The target was a ferredoxin from Pseudomonadota: MITINVTTRDGDRQQIDGQEGSALMEMLRDAGLGVDGTCGGMCSCGSCHVYIASETTLPKPSEDEADMLEGMGSIVEVRPSSRLSCQIILKPELDGLEVEIAPQF

The starting design was an 80-residue minibinder: SKFRRLIRRILREPRMRNIIYRNVRLLRRRYGDNPSERQIERASQRIIREIDQYAPDEDPDLIRAAKRFAFLIVVYLRQQ

The site combined a helical stretch of the target, bearing acidic Asp64 and Asp67 and nonpolar Met68, Met72 and Ile75, with loops carrying Asp36, Thr38, Cys45 and Phe105. The binder met it mainly through its third and fourth helices. All structures and binding outcomes were predicted, and none was measured. Each trial mutated the best design so far, called the parent, and only improvements were carried forward.

## Trial 1: Position 37

Binder glutamate 37, which lay near target Asp36, touched Gln104 and hydrogen-bonded to the Phe105 backbone, was mutated to phenylalanine. Applied to the parent, this was predicted to disfavor binding. The ring met target Asp36 and Ser47, apparently a poor exchange for the hydrogen bond.

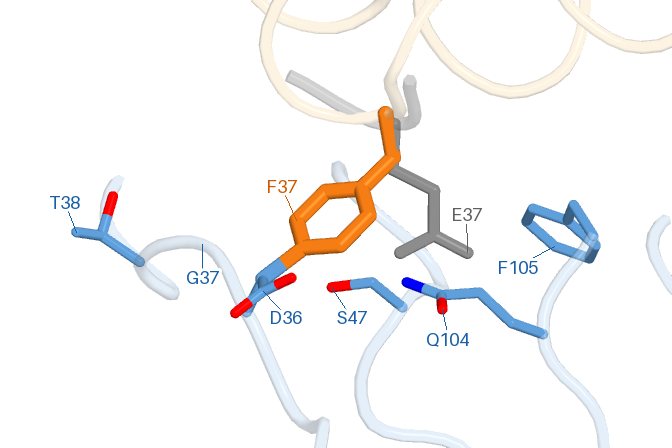
Glutamate 37 to phenylalanine, with the old side chain gray, the new one orange and target residues, including Asp36 and Phe105, blue. The close-ups each come from a single predicted structure, whose polar contacts are dashed; some don't hold up in repeat predictions, and the text doesn't count them.

## Trial 2: Position 69

Binder phenylalanine 69, resting against target Asp67 and Met68, became histidine. The mutation was computed to be roughly neutral. Histidine only grazed those residues, suggesting that close packing here mattered little.

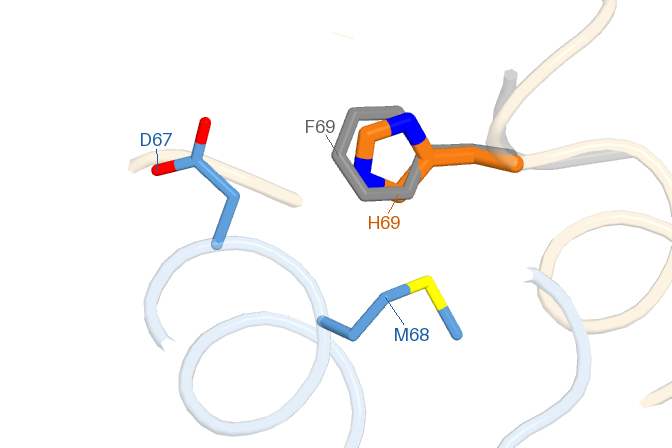
Phenylalanine 69 to histidine, beside target Asp67 and Met68.

## Trial 3: Positions 37, 72 and 75

Three binder mutations came together: glutamate 37 to phenylalanine, leucine 72 to tyrosine and valine 75 to tyrosine. All three original residues contacted target Phe105, and the latter two also met Ile75. The result was a far weaker predicted binder that could not be placed reliably. The tyrosines may have crowded the interface, but their effect was not isolated.

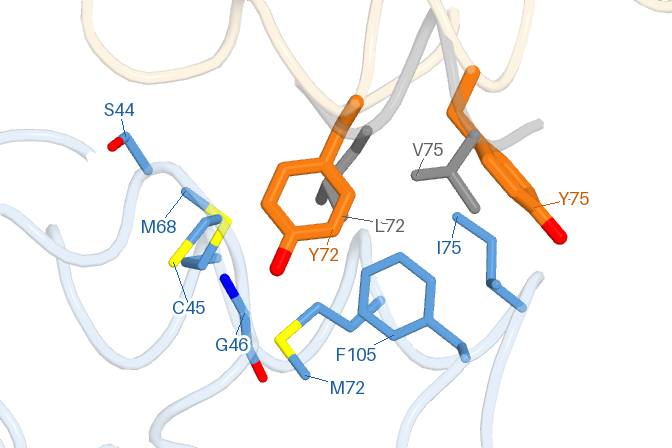
Leucine 72 and valine 75 to tyrosine, near target Met68, Ile75 and Phe105.

## Trial 4: Position 68

Binder arginine 68, which lay against target Asp64 and hydrogen-bonded to its backbone, was cut to alanine. Predicted binding worsened greatly, and no dependable arrangement emerged. A long, positive side chain probably anchored the binder at this acidic patch.

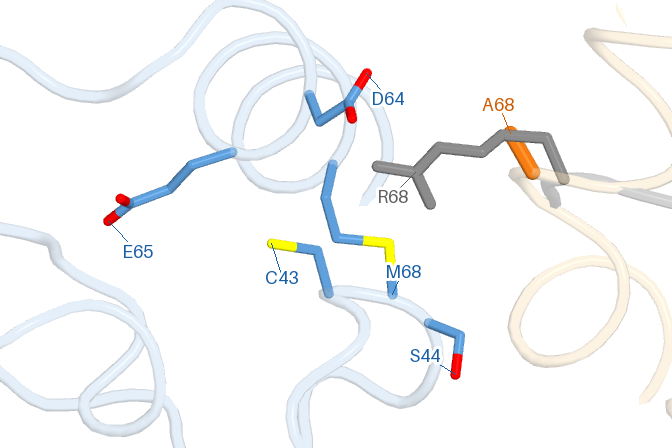
Arginine 68 to alanine, near target Asp64 and Glu65.

## Trial 5: Position 41

Binder glutamate 41, touching target Thr38 and Cys39, was changed to tyrosine. Once mutated, the binder was modelled as neither tighter nor weaker. Tyrosine covered the same residues, seemingly adding little.

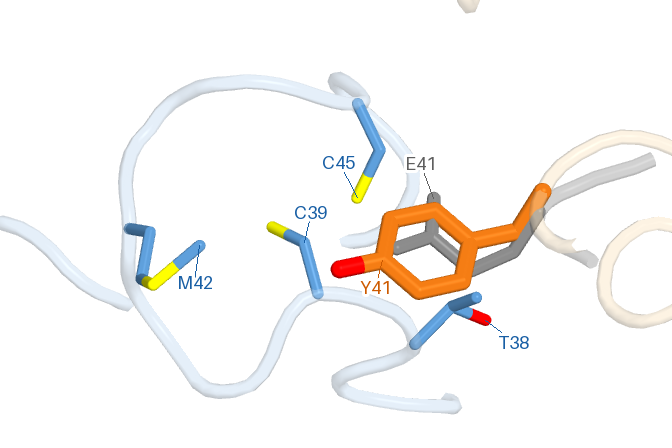
Glutamate 41 to tyrosine, beside target Thr38 and Cys39.

## Trial 6: Position 71

Binder phenylalanine 71, seated against target Cys45 and Phe105, became arginine. This substitution strongly disfavored predicted binding and left the binder's placement uncertain. Burying a charge against these nonpolar groups was probably costly.

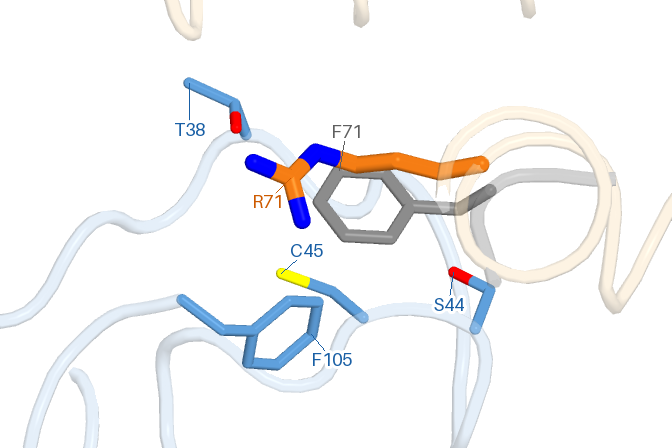
Phenylalanine 71 to arginine, near target Cys45 and Phe105.

## Trial 7: Position 34

Binder asparagine 34, a loop residue without lasting target contact, was mutated to histidine. The change was predicted to be beneficial, and this design became the parent. Histidine also made no lasting contact. Binder Phe3 newly touched target Ser74, but the contacts did not clearly explain the gain.

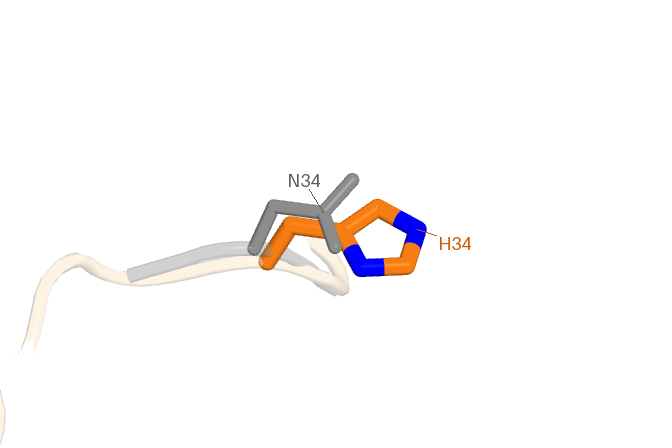
Asparagine 34 to histidine, with no target residue close enough to draw.

## Trial 8: Position 2

Binder lysine 2 was mutated to tyrosine. In the parent it formed a salt bridge with target Asp67 and met Glu70 through packing and a backbone hydrogen bond. The variant was a weaker predicted binder. Tyrosine held neither partner, and the lost charge pairing probably contributed.

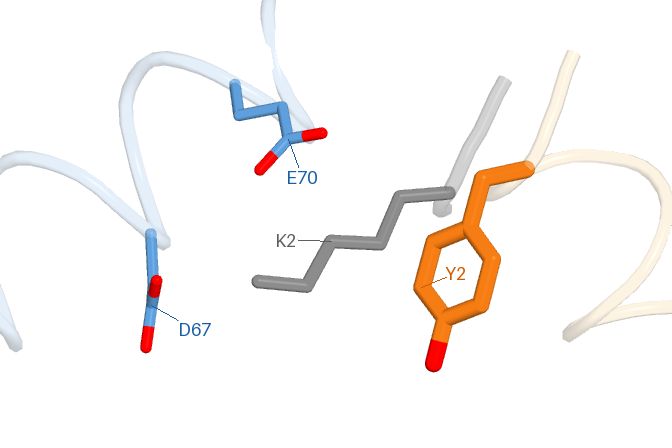
Lysine 2 to tyrosine, near target Asp67 and Glu70.

## Trial 9: Position 37

Binder glutamate 37, still hydrogen-bonded to the target's Phe105 backbone, was again changed to phenylalanine, now alongside binder His34. Computed binding worsened sharply. The ring again lay against target Asp36 and Ser47, while binder Phe3 left target Ser74. New polar contacts from binder Glu41 and Arg68 apparently could not offset the losses.

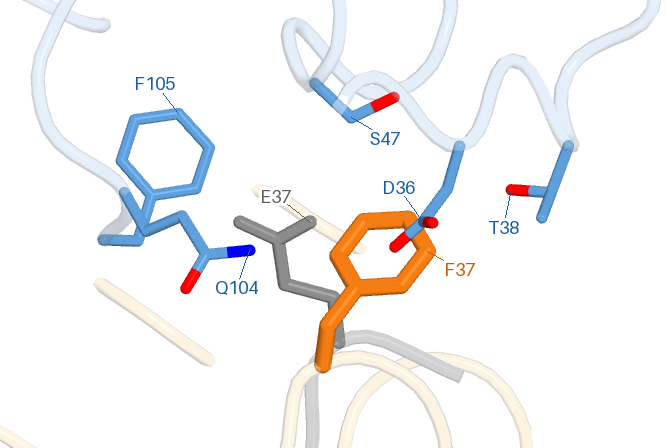
Glutamate 37 to phenylalanine, among target Asp36, Ser47 and Phe105.

## Trial 10: Positions 13, 41 and 69

The binder mutations were glutamate 13 to arginine, glutamate 41 to tyrosine and phenylalanine 69 to methionine. Glu13 had no stable target partner, Glu41 now only brushed target Thr38, Cys39 and Cys45, and Phe69 touched target Asp67 and Met68. With all three introduced, the binder was predicted to be tighter and became the parent.

Arg13 remained unengaged, Tyr41 settled against target Thr38 and Cys39, and Met69 kept target Met68. Binder Phe3 and Arg4 gained hydrogen bonds to target Glu70 and Ser74, respectively, while binder Ser1 and Glu37 lost theirs. No single mutation could be credited.

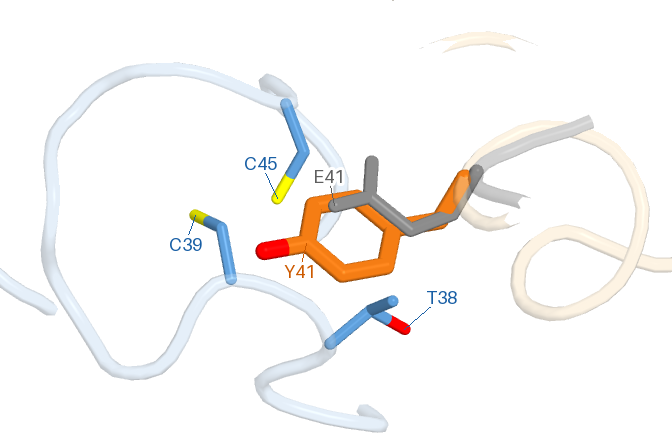
Glutamate 41 to tyrosine, beside target Thr38, Cys39 and Cys45.

## Trial 11: Position 2

Binder lysine 2, paired with target Asp67, was shortened to alanine. Applied to the parent, this disfavored modelled binding. The backbone hydrogen bond to target Glu70 survived, pointing to the missing salt bridge as the cause.

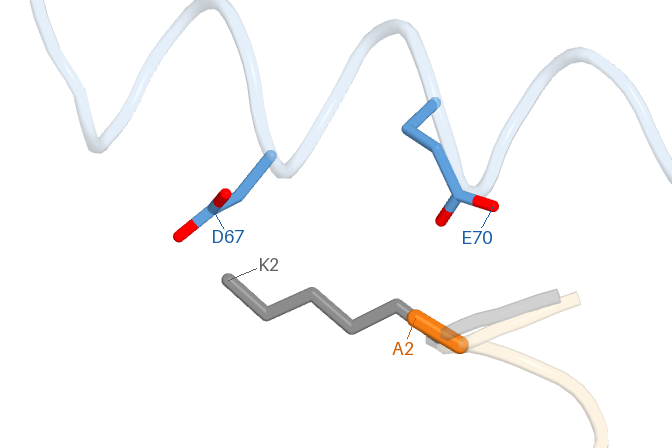
Lysine 2 to alanine, near target Asp67 and Glu70.

## Trial 12: Positions 2, 37 and 71

Binder lysine 2 went to proline, glutamate 37 to phenylalanine and phenylalanine 71 to valine. Their target partners had included Asp67, Ser47 and Phe105, respectively. The combination was predicted to be detrimental. Phe37 spread across the target's loops, but Pro2 lacked the salt bridge and Val71 reached only target Cys45. Any of the three could have contributed.

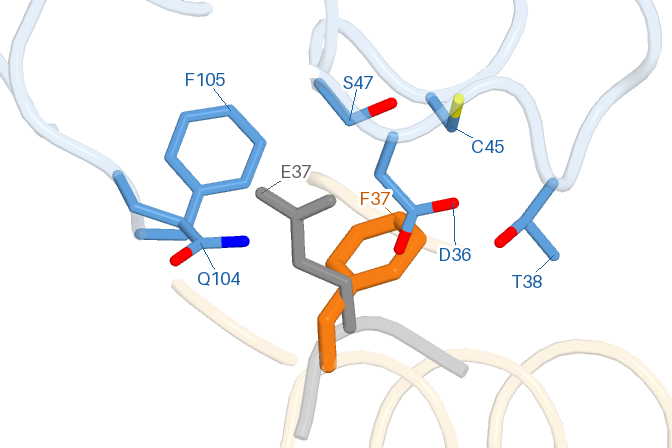
Glutamate 37 to phenylalanine, among target Asp36, Thr38, Cys45 and Phe105.

## Trial 13: Position 37

Binder glutamate 37, now near target Asp36 and touching Ser47, became leucine. The variant was comparable to the parent in predicted binding. Leucine rested on target Asp36 and Phe105. This parent had no Glu37 hydrogen bond to lose, perhaps explaining the tolerance, and removing the like charge brought no evident benefit.

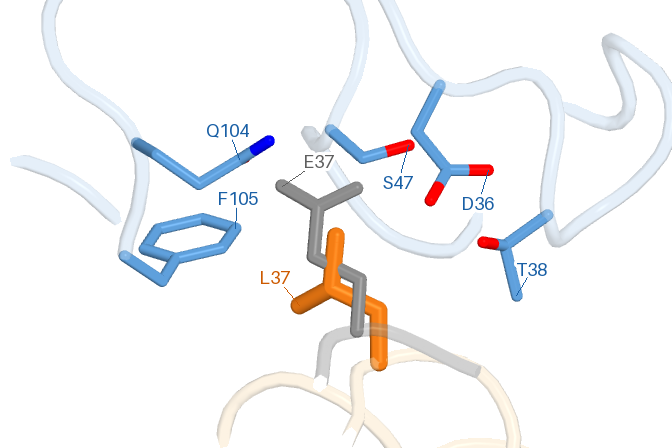
Glutamate 37 to leucine, near target Asp36, Ser47 and Phe105.

## Trial 14: Position 75

Binder valine 75, against target Ile75 and Phe105, was trimmed to alanine. Predicted binding improved, and the mutation was kept. Alanine touched only target Ile75, while binder Glu37 regained its hydrogen bond and lay against target Gln104 and Phe105. The smaller side chain may have let the target's terminus settle better.

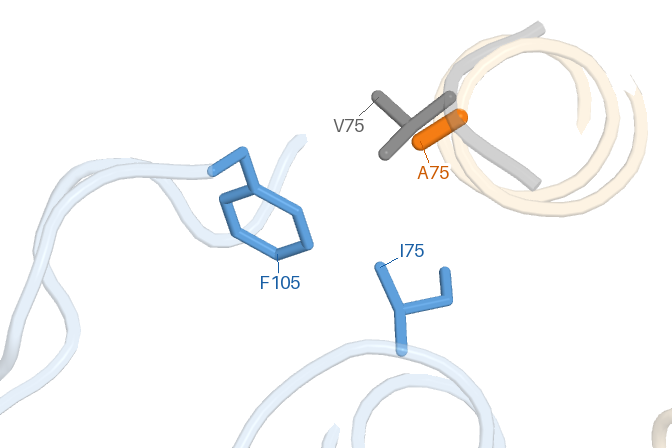
Valine 75 to alanine, beside target Ile75 and Phe105.

## Trial 15: Position 76

Binder tyrosine 76, covering target Ser74 and Ile75, became valine. Once this was introduced, the binder was computed to be much weaker. Valine retained target Ile75, but binder Lys2, Phe3 and Arg4 lost contacts with target Glu70 or Ser74. The ring had probably helped position the binder's first helix.

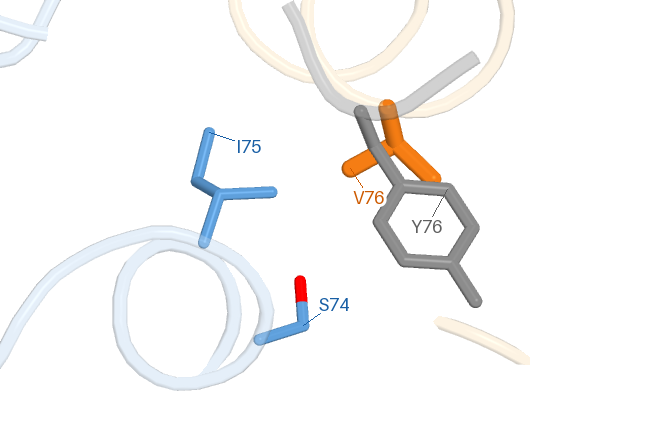
Tyrosine 76 to valine, beside target Ser74 and Ile75.

## Trial 16: Position 38

Binder arginine 38, which skimmed target Asp36 and Thr38, was changed to leucine. The mutation was neutral for predicted binding. Leucine only brushed target Thr38, consistent with a peripheral position.

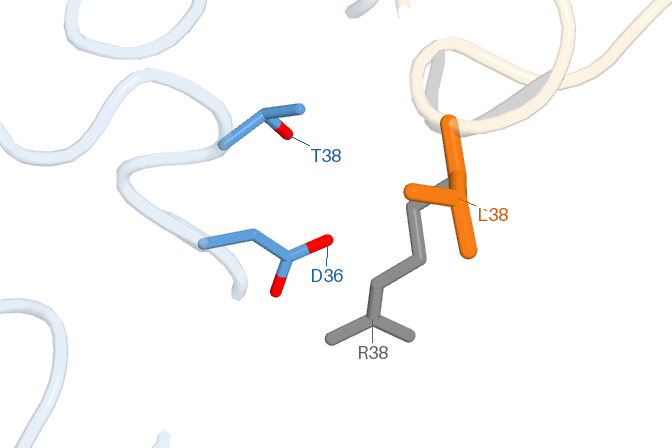
Arginine 38 to leucine, near target Asp36 and Thr38.

## Trial 17: Position 69

Binder methionine 69, touching target Met68, was returned to phenylalanine. Relative to the parent, this was expected to be neutral. The ring recovered contact with target Asp67, again suggesting that extra packing here counted for little.

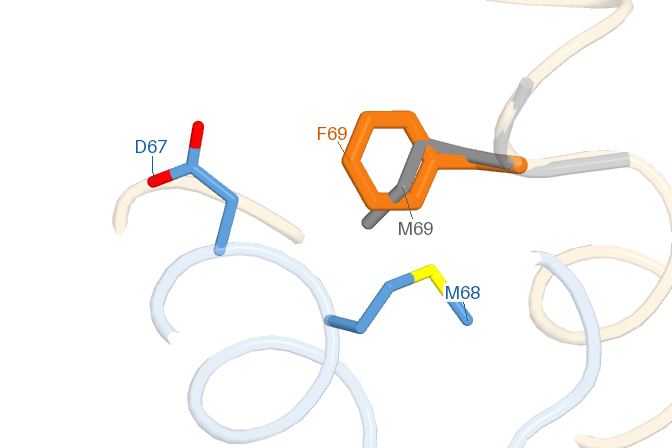
Methionine 69 to phenylalanine, beside target Asp67 and Met68.

## Trial 18: Position 72

Binder leucine 72, nestled among target Met68, Gly71, Met72, Ile75 and Phe105, became valine. This gave a weaker predicted binder than the parent. Valine lost target Ile75 and Phe105, and was probably too short to span the nonpolar patch.

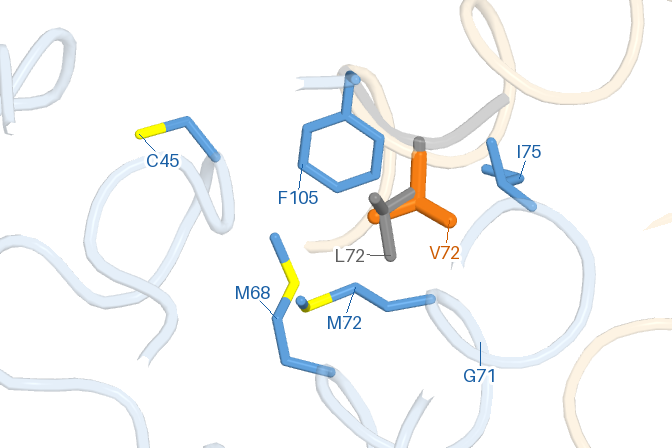
Leucine 72 to valine, among target Met68, Met72, Ile75 and Phe105.

## The resulting design

The best design came from trial 14 and was predicted to bind far better than the start. It carried glutamate 13 to arginine, asparagine 34 to histidine, glutamate 41 to tyrosine, phenylalanine 69 to methionine and valine 75 to alanine.

Its sequence was: SKFRRLIRRILRRPRMRNIIYRNVRLLRRRYGDHPSERQIYRASQRIIREIDQYAPDEDPDLIRAAKRMAFLIVAYLRQQ

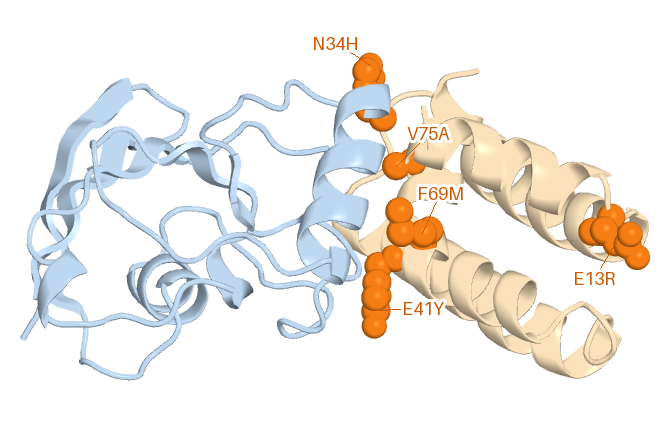
The final complex, with the target pale blue, the binder pale orange and the mutated side chains as orange spheres.

The predictions favored a nonpolar center flanked by positive charges. Binder Phe71 and Leu72 covered the patch around target Cys45, Met68 and Phe105, and aromatic Tyr76 covered target Ser74 and Ile75. Binder Lys2 and Arg68 paired with target Asp67, the arginine also with Asp64. Small alanine was preferred at binder position 75, and glutamate suited position 37 despite the neighboring acid, probably through its hydrogen bond. Binder positions 38, 41 and 69 tolerated the alternatives tried.

The predictions disfavored removing either positive anchor, shortening binder residues 72 or 76, and placing arginine at 71 or phenylalanine at 37.